Student: The target is the MSHA biogenesis protein MshK from Comamonadaceae: MALAFGSTLVTQGASAQVTEPQRIPPISAKAQRGVLRVLAPPEVLMDGQPARLAPGARIRDRNNLMVVSGALLGQELVVRYTRDPLGLVHEVWILRASEAAAGMPPQPAPTPY

The starting antibody Fv is: VH: QVQLLESGAVLARPGTSVKISCKASGFTSTYGDDHWVKQRPGQGLEWIGGNYPYIGKTMYDPKFQGRVTITADTSTSTVFMELSSLRSEDTAVYYCARSQNLLHPYWGQGTLVTVSS VL: DIQMTQSPSSLSASVGDRVTITCKASQDINDSLSWYQQKPEKAPKSLIYYAALLADGVPSRFSGSGSGTDYTLTISSLQPEDFATYYCLQSSSYPWTFGGGTKVEIK

Structure prediction before any mutation:
Amino acid sequence: MALAFGSTLVTQGASAQVTEPQRIPPISAKAQRGVLRVLAPPEVLMDGQPARLAPGARIRDRNNLMVVSGALLGQELVVRYTRDPLGLVHEVWILRASEAAAGMPPQPAPTPY
Amino acid sequence: QVQLLESGAVLARPGTSVKISCKASGFTSTYGDDHWVKQRPGQGLEWIGGNYPYIGKTMYDPKFQGRVTITADTSTSTVFMELSSLRSEDTAVYYCARSQNLLHPYWGQGTLVTVSS
Amino acid sequence: DIQMTQSPSSLSASVGDRVTITCKASQDINDSLSWYQQKPEKAPKSLIYYAALLADGVPSRFSGSGSGTDYTLTISSLQPEDFATYYCLQSSSYPWTFGGGTKVEIK
Repeated sequence: MALAFGSTLVTQGASAQVTEPQRIPPISAKAQRGVLRVLAPPEVLMDGQPARLAPGARIRDRNNLMVVSGALLGQELVVRYTRDPLGLVHEVWILRASEAAAGMPPQPAPTPY
Repeated sequence: QVQLLESGAVLARPGTSVKISCKASGFTSTYGDDHWVKQRPGQGLEWIGGNYPYIGKTMYDPKFQGRVTITADTSTSTVFMELSSLRSEDTAVYYCARSQNLLHPYWGQGTLVTVSS
Repeated sequence: DIQMTQSPSSLSASVGDRVTITCKASQDINDSLSWYQQKPEKAPKSLIYYAALLADGVPSRFSGSGSGTDYTLTISSLQPEDFATYYCLQSSSYPWTFGGGTKVEIK
């Protein structure tokens, strides 16, 4: 059985299955699931806990386009994200509802400190 | 377990004010939003405003701006809504709601405010 | 203000039926859409948030879908306890606005 990765177009007459557009580039396999709220950049909440965005943090919207953190003030966003070696939030992908409802890939083990 | 407990029903005269409370218990996050929602008898739900203590802001629907004040006392985990210059159309049930971890809200039982002359 | 058009305003259904309720927003609300259930003289209960995520304790027969301006709540097999009024809420921009509600009644 072939597994389809990313966006798959369903041709007529073959299958009724609908797939979402694939992100290019894909969400990092290391990215964790979270709920983000931007307070006053670089200050944010991640899962209701204080966190900070790294300098040069990259935030991608539902279409994988870059957005500035100031445009997201006060919104409650379901995301995938990474942290840099200092523990700052480094990369963020704002999930579509369909992405959030689908299961997550396995997360890497926590980094010991 | 999470609970929001609102203050008791109020009978008020037009032109006066009412202040209702909503006490939260069982919430684990200190970074929650509080909201107030109005429902007139037989009618739908209407958002009045929200208190966002982590950014020090309160937002109101313009229809209520100037007559509604939402405040909070974090030491008692209580949020308040004061509605002034009461009119007959203010007769309604008033619900508080609080989100935990920024997701979906939990609701209070509602406070009936009756405005009669 | 974002207008939320909820339809139908009421429907009659039998236990076991598949029920769908729609909300259309006057502009893109970016999945910032939640669904609530309310029974007479009771507080609303959260069902769905972020368009598709089930709230705690909500049975799996409830599901949410949609994107952009068009959102749907589905009850796959209606149960006796599901006869209630359902509301959508957009939380994309202030002021937050509810749909007009859908009353689901016994046929």

Tutor: Every structure and binding outcome here comes from computational prediction rather than measurement.

Student: Numbering each chain sequentially, is predicted binding worse or better with histidine in place of both heavy-chain Leu102 and Leu103?

Tutor: Far worse, by prediction. Leu102 rests against target Val35, Arg37 and Glu76, while Leu103 only grazes that patch. The mutant cannot be placed reliably, perhaps because polar rings substitute poorly for leucine. The starting design remains the current lead.

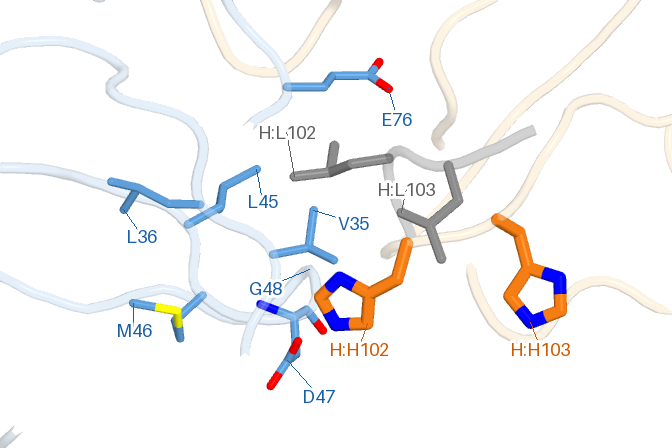
Histidines in place of heavy-chain Leu102 and Leu103 are overlaid on the earlier pose near target Val35 and Glu76, with old side chains gray, new ones orange and target residues blue. The close-ups each come from a single predicted structure, whose polar contacts are dashed; the discussion ignores those that don't recur across predictions.

Student: Would the Fv be predicted to bind better or worse with tyrosine in place of heavy-chain Ser29, tryptophan in place of heavy-chain Leu102 and leucine in place of light-chain Tyr50?

Tutor: Much worse, the prediction suggests, with no dependable pose. Tyr50 hydrogen-bonds to target Arg62 and the Leu95 backbone, which a leucine side chain cannot do. Tryptophan may also crowd the target's Val35 patch.

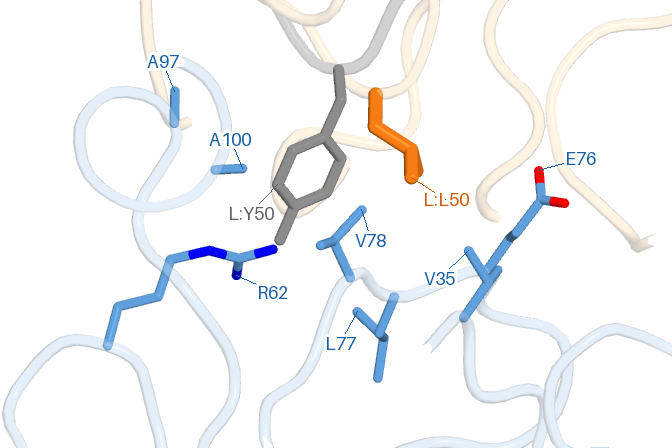
Leucine in place of light-chain Tyr50 is shown near target Arg62, Val78 and Ala97.

Student: True or false: a light-chain mutant with histidine in place of Tyr50 and lysine in place of Ala52 is expected to bind about as well as the current lead?

Tutor: False; predicted binding is far worse, and the pose is uncertain. Histidine may be too short to reproduce tyrosine's bonds and its packing against target Val78, Ala97 and Ala100. Lysine also brings bulk and charge where alanine meets Ala97.

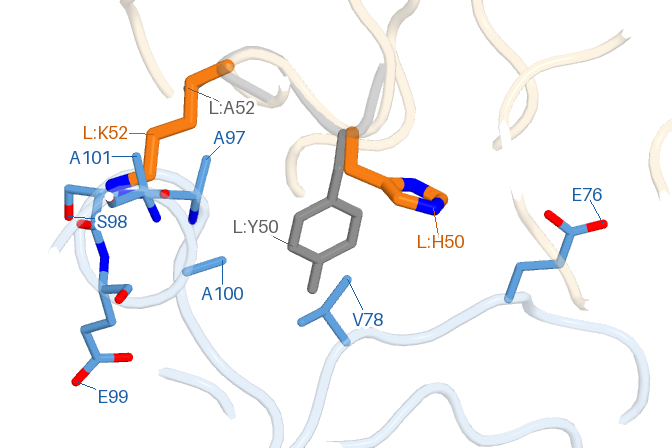
Histidine and lysine in place of light-chain Tyr50 and Ala52 are overlaid on the earlier pose near target Val78 and Ala97.

Student: What is leucine in place of both heavy-chain Ile55 and Asn101 expected to do to binding?

Tutor: It is predicted to enhance it, making this the current lead. Leu101 packs against target Val35 and Asp47, which asparagine hardly reaches, and position 55 moves from target Leu39 to Arg37 and Gly74. In the shifted pose, heavy-chain Tyr31 gains hydrogen bonds to target Arg37 and Glu76. Both packing and bonding may help, but neither mutation can be credited alone.

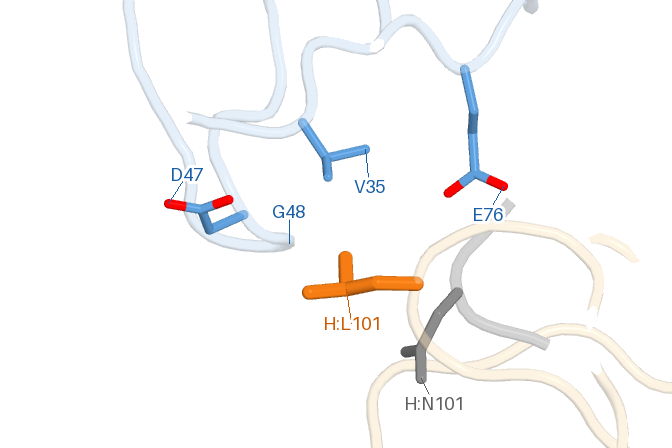
Leucine in place of heavy-chain Asn101 is shown near target Val35 and Asp47.

Student: Is modelled binding worse or better with aspartate in place of light-chain Asn30 and glutamate in place of light-chain Asp31?

Tutor: Far worse, as modelled. Both keep their interactions with target Arg62, so local contacts explain little. Elsewhere, heavy-chain Tyr31 loses its bonds to target Arg37 and Glu76, which may matter more.

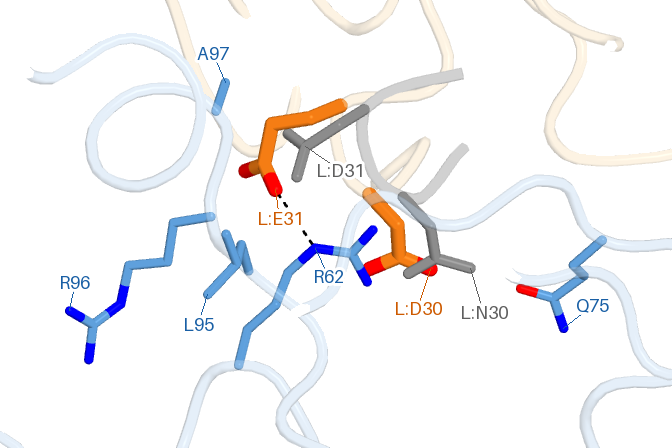
Aspartate and glutamate in place of light-chain Asn30 and Asp31 appear near target Arg62 and Ala97.

Student: Would the Fv be expected to bind better or worse with tryptophan in place of heavy-chain Tyr52 and glycine in place of light-chain Tyr49?

Tutor: Worse, according to the prediction. Neither position steadily contacts the target before or after, yet the pose moves and heavy-chain Tyr31 loses the same bonds. The effect is probably indirect.

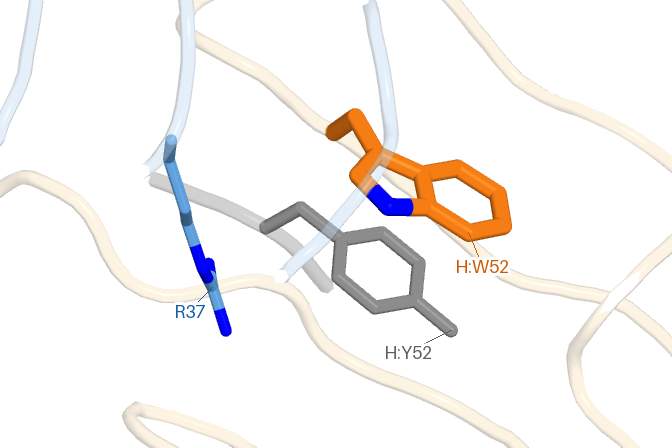
Tryptophan in place of heavy-chain Tyr52 appears with target Arg37.

Student: True or false: computed binding stays about equal with methionine in place of light-chain Ala52 and arginine in place of light-chain Ala55?

Tutor: False; this mutant is expected to bind worse. Methionine adds contact with target Ser98, while arginine finds no steady partner. As the pose shifts, heavy-chain Tyr31 loses its bond to target Glu76 and heavy-chain Leu102 leaves target Val78, possibly outweighing the gain.

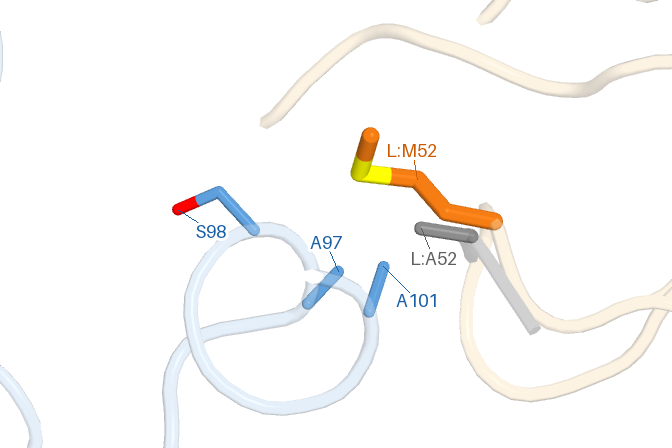
Methionine in place of light-chain Ala52 is shown near target Ala97 and Ser98.

Student: What is the likely effect of leucine in place of heavy-chain Tyr52, threonine in place of heavy-chain Ser99 and aspartate in place of light-chain Asn30?

Tutor: Diminished binding is predicted. Neither heavy-chain position holds the target, and Asp30 keeps the backbone hydrogen bond to target Arg62. The cost may lie in a changed pose that breaks the heavy-chain Tyr31 bonds and separates heavy-chain Leu102 from target Val35.

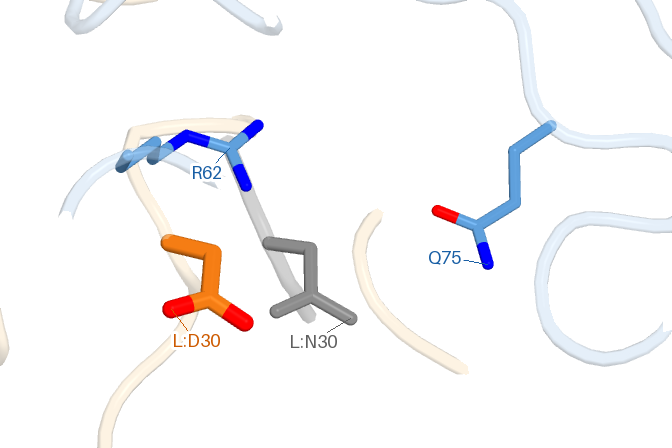
Aspartate in place of light-chain Asn30 appears near target Arg62 and Gln75.

Student: Is computed binding worse or better with glutamine in place of heavy-chain Tyr52 and methionine in place of light-chain Leu53?

Tutor: Worse, by prediction. Glutamine gains a hydrogen bond to the target's Gly74 backbone, and methionine, like leucine, covers the target's helical Ala100 and Ala101. But the pose shifts and heavy-chain Tyr31 again loses its bonds, so the new contacts apparently fail to compensate.

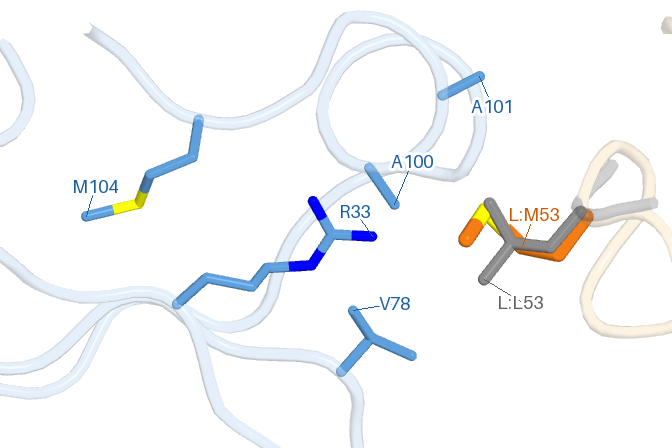
Methionine in place of light-chain Leu53 is shown near target Ala100 and Ala101.

Student: Would the Fv be predicted to bind better or worse with lysine in place of heavy-chain Tyr54 and tyrosine in place of light-chain Ser32?

Tutor: Better, the prediction indicates, and both mutations join the current lead. Where serine has no steady contact, Tyr32 lies against target Gln75 and hydrogen-bonds to the Glu76 backbone. Lys54 maintains contact with target Leu45 as the pose adjusts. Tyrosine's longer reach is a plausible explanation, though its contribution is not isolated.

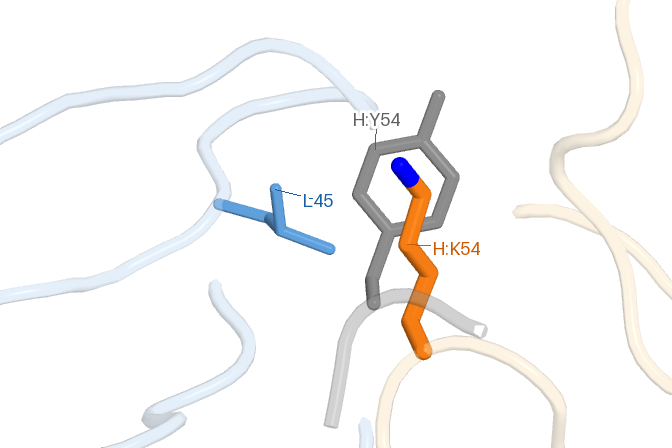
Lysine in place of heavy-chain Tyr54 appears with target Leu45.

Student: True or false: methionine in place of heavy-chain Leu101 and glycine in place of light-chain Tyr32 leave predicted binding about the same?

Tutor: False; computed binding is far worse. Methionine still meets target Val35 and reaches Arg37, Leu45 and Glu76. Glycine, however, gives up tyrosine's contacts, and heavy-chain Tyr31 loses its bond to target Glu76. Those losses seem the likelier cause.

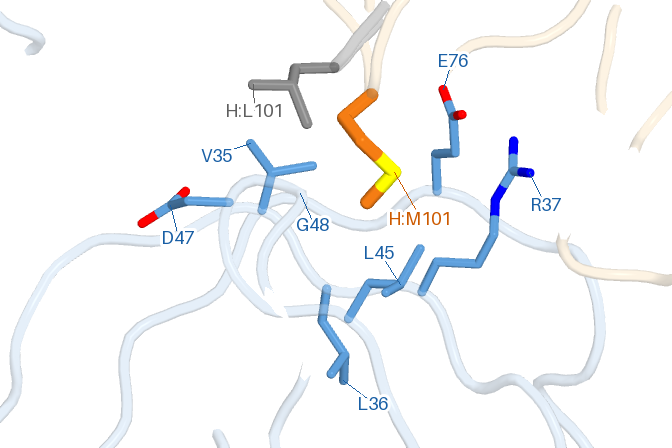
Methionine in place of heavy-chain Leu101 is shown near target Val35, Arg37 and Leu45.

Student: What is likely with asparagine in place of heavy-chain Thr28, glutamate in place of heavy-chain Leu55 and serine in place of light-chain Ala52?

Tutor: Much weaker predicted binding, with no trustworthy pose. In the current lead, Thr28 bonds to the backbone of target Pro112 and Tyr113, Leu55 rests on target Arg37 and Gly74, and Ala52 makes only glancing contact. Disturbing those bonds or charging a packing position could each hurt.

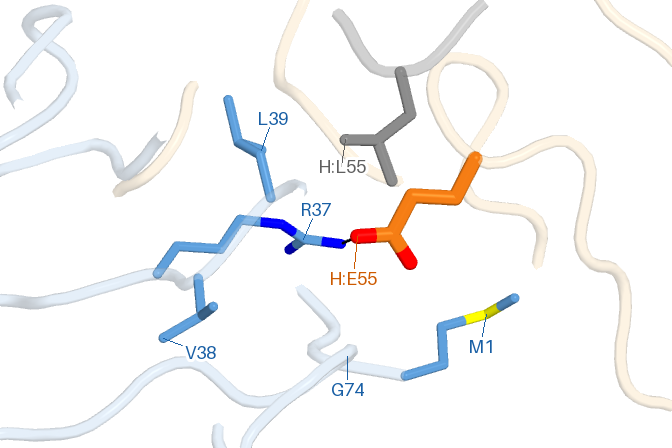
Glutamate in place of heavy-chain Leu55 appears near target Arg37, Leu39 and Gly74.

Student: Is modelled binding worse or better with aspartate in place of heavy-chain Thr28 and lysine in place of heavy-chain Tyr31?

Tutor: Far worse, as predicted from the structure. Asp28 merely brushes target Tyr113. Lys31 loses tyrosine's bonds to target Arg37 and Glu76 and its packing against Leu45. A flexible, positive side chain probably cannot replace a ring whose hydroxyl both donates and accepts hydrogen bonds.

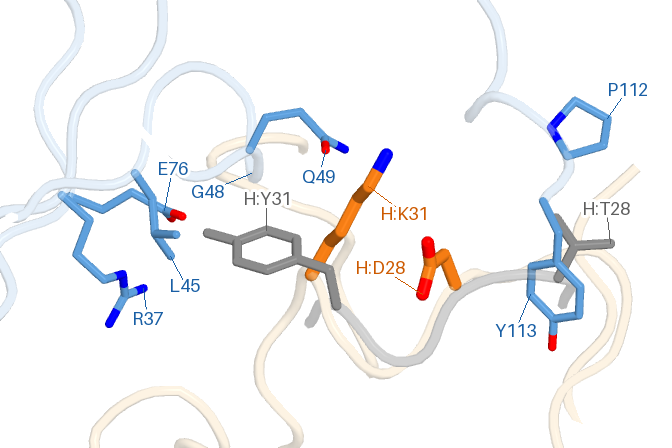
Aspartate and lysine in place of heavy-chain Thr28 and Tyr31 appear with target Arg37, Glu76 and Tyr113.

Student: Would the Fv be expected to bind better or worse with glutamate in place of both light-chain Tyr32 and Leu53, plus glutamine in place of light-chain Ser92?

Tutor: Much worse, it appears, and no convincing pose is predicted. Ser92 scarcely meets the target, so the glutamates are the stronger suspects. One would put negative charge near target Glu76, the other against nonpolar Ala100, Ala101 and Met104.

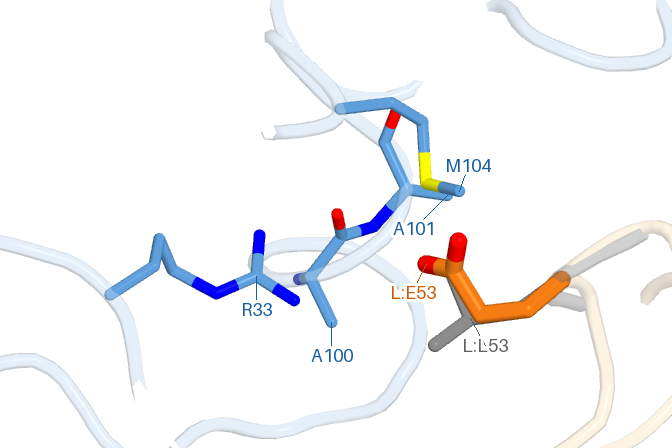
Glutamate in place of light-chain Leu53 is overlaid on the earlier pose near target Ala100, Ala101 and Met104.

Student: True or false: a heavy-chain mutant with tyrosine in place of Ser29 and asparagine in place of Leu101 roughly matches the current lead in predicted binding?

Tutor: False; modelled binding is far worse. Position 29 loses its backbone bond and packing with target Tyr113. Asn101 retains target Asp47 but loses Val35, consistent with that valine preferring a nonpolar partner. The pose also moves, and the heavy-chain Tyr31 bonds disappear.

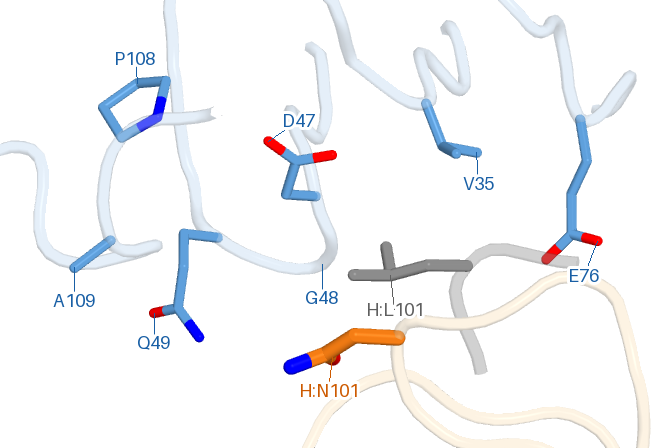
Asparagine in place of heavy-chain Leu101 is shown near target Val35 and Asp47.

Student: What are asparagine in place of heavy-chain Thr28, threonine in place of light-chain Tyr32 and lysine in place of light-chain Tyr49 likely to do?

Tutor: Greatly diminish predicted binding. Asn28 lets go of target Pro112 and Tyr113, and Thr32 seems too short to reach target Gln75 and Glu76. Position 49 has no steady contact either way. Heavy-chain Tyr31 loses its bonds too, so several causes are possible.

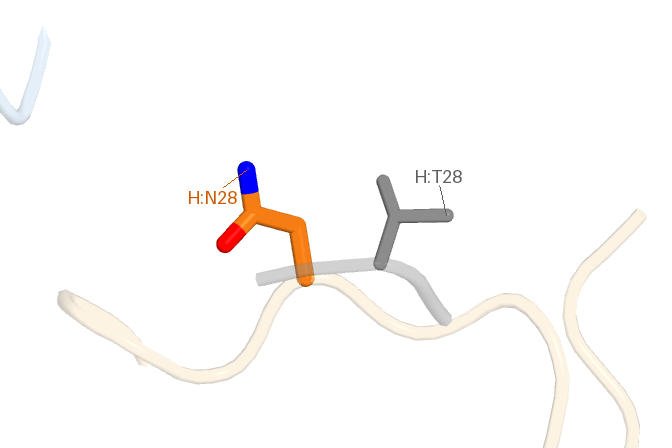
Asparagine in place of heavy-chain Thr28 is shown with the old binder overlaid on the new pose and no target residue near enough to draw.

Student: Is predicted binding worse or better with leucine in place of heavy-chain Tyr52, aspartate in place of light-chain Asn30 and tyrosine in place of light-chain Trp96?

Tutor: Better, by prediction, so this becomes the current lead. Asp30 keeps the backbone bond to target Arg62 and now packs against it, perhaps helped by their opposite charges. Position 52 still only skims target Arg37, and position 96 makes no steady contact. Since Asp30 and Leu52 also occur in poorer mutants, the gain may depend on Tyr96 or on the surrounding sequence.

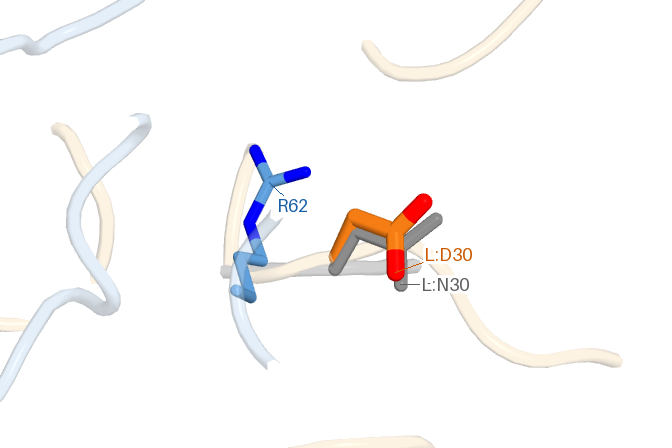
Aspartate in place of light-chain Asn30 appears with target Arg62.

Student: Which design is best overall?

Tutor: That last mutant, which has a confidently modelled interface and is predicted to bind far better than the start. It carries heavy-chain Leu52, Lys54, Leu55 and Leu101, and light-chain Asp30, Tyr32 and Tyr96: VH: QVQLLESGAVLARPGTSVKISCKASGFTSTYGDDHWVKQRPGQGLEWIGGNLPKLGKTMYDPKFQGRVTITADTSTSTVFMELSSLRSEDTAVYYCARSQLLLHPYWGQGTLVTVSS VL: DIQMTQSPSSLSASVGDRVTITCKASQDIDDYLSWYQQKPEKAPKSLIYYAALLADGVPSRFSGSGSGTDYTLTISSLQPEDFATYYCLQSSSYPYTFGGGTKVEIK

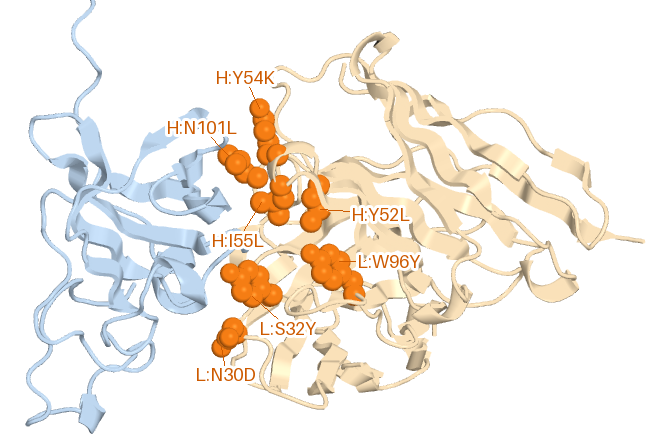
The whole final complex shows the target in pale blue and the binder in pale orange, with side chains that differ from the start as orange spheres.

Student: What does this target want from a binder?

Tutor: The predictions favor nonpolar packing alongside hydrogen-bonding tyrosines. On the heavy-chain side, Leu101 and Leu102 cover target Val35, Leu55 meets target Arg37 and Gly74, and Lys54 lies against target Leu45. Asp33 forms a salt bridge with target Arg37, while Tyr31 bonds to both that arginine and target Glu76, an arrangement many poorer mutants lose.

On the light-chain side, they favor Tyr32 reaching the target's Glu76 backbone and Tyr50 bonding to target Arg62 and the Leu95 backbone. Asp30 sits beside target Arg62, Asp31 bonds to the target's Ala97 backbone, and nonpolar Leu53 covers target Ala100 and Ala101.

They disfavor mutants that replace those tyrosines or put polar or charged side chains at the packing leucines, and even changes outside the contact surface can unsettle the pose. Because the mutations come in combinations, each preference remains an inference.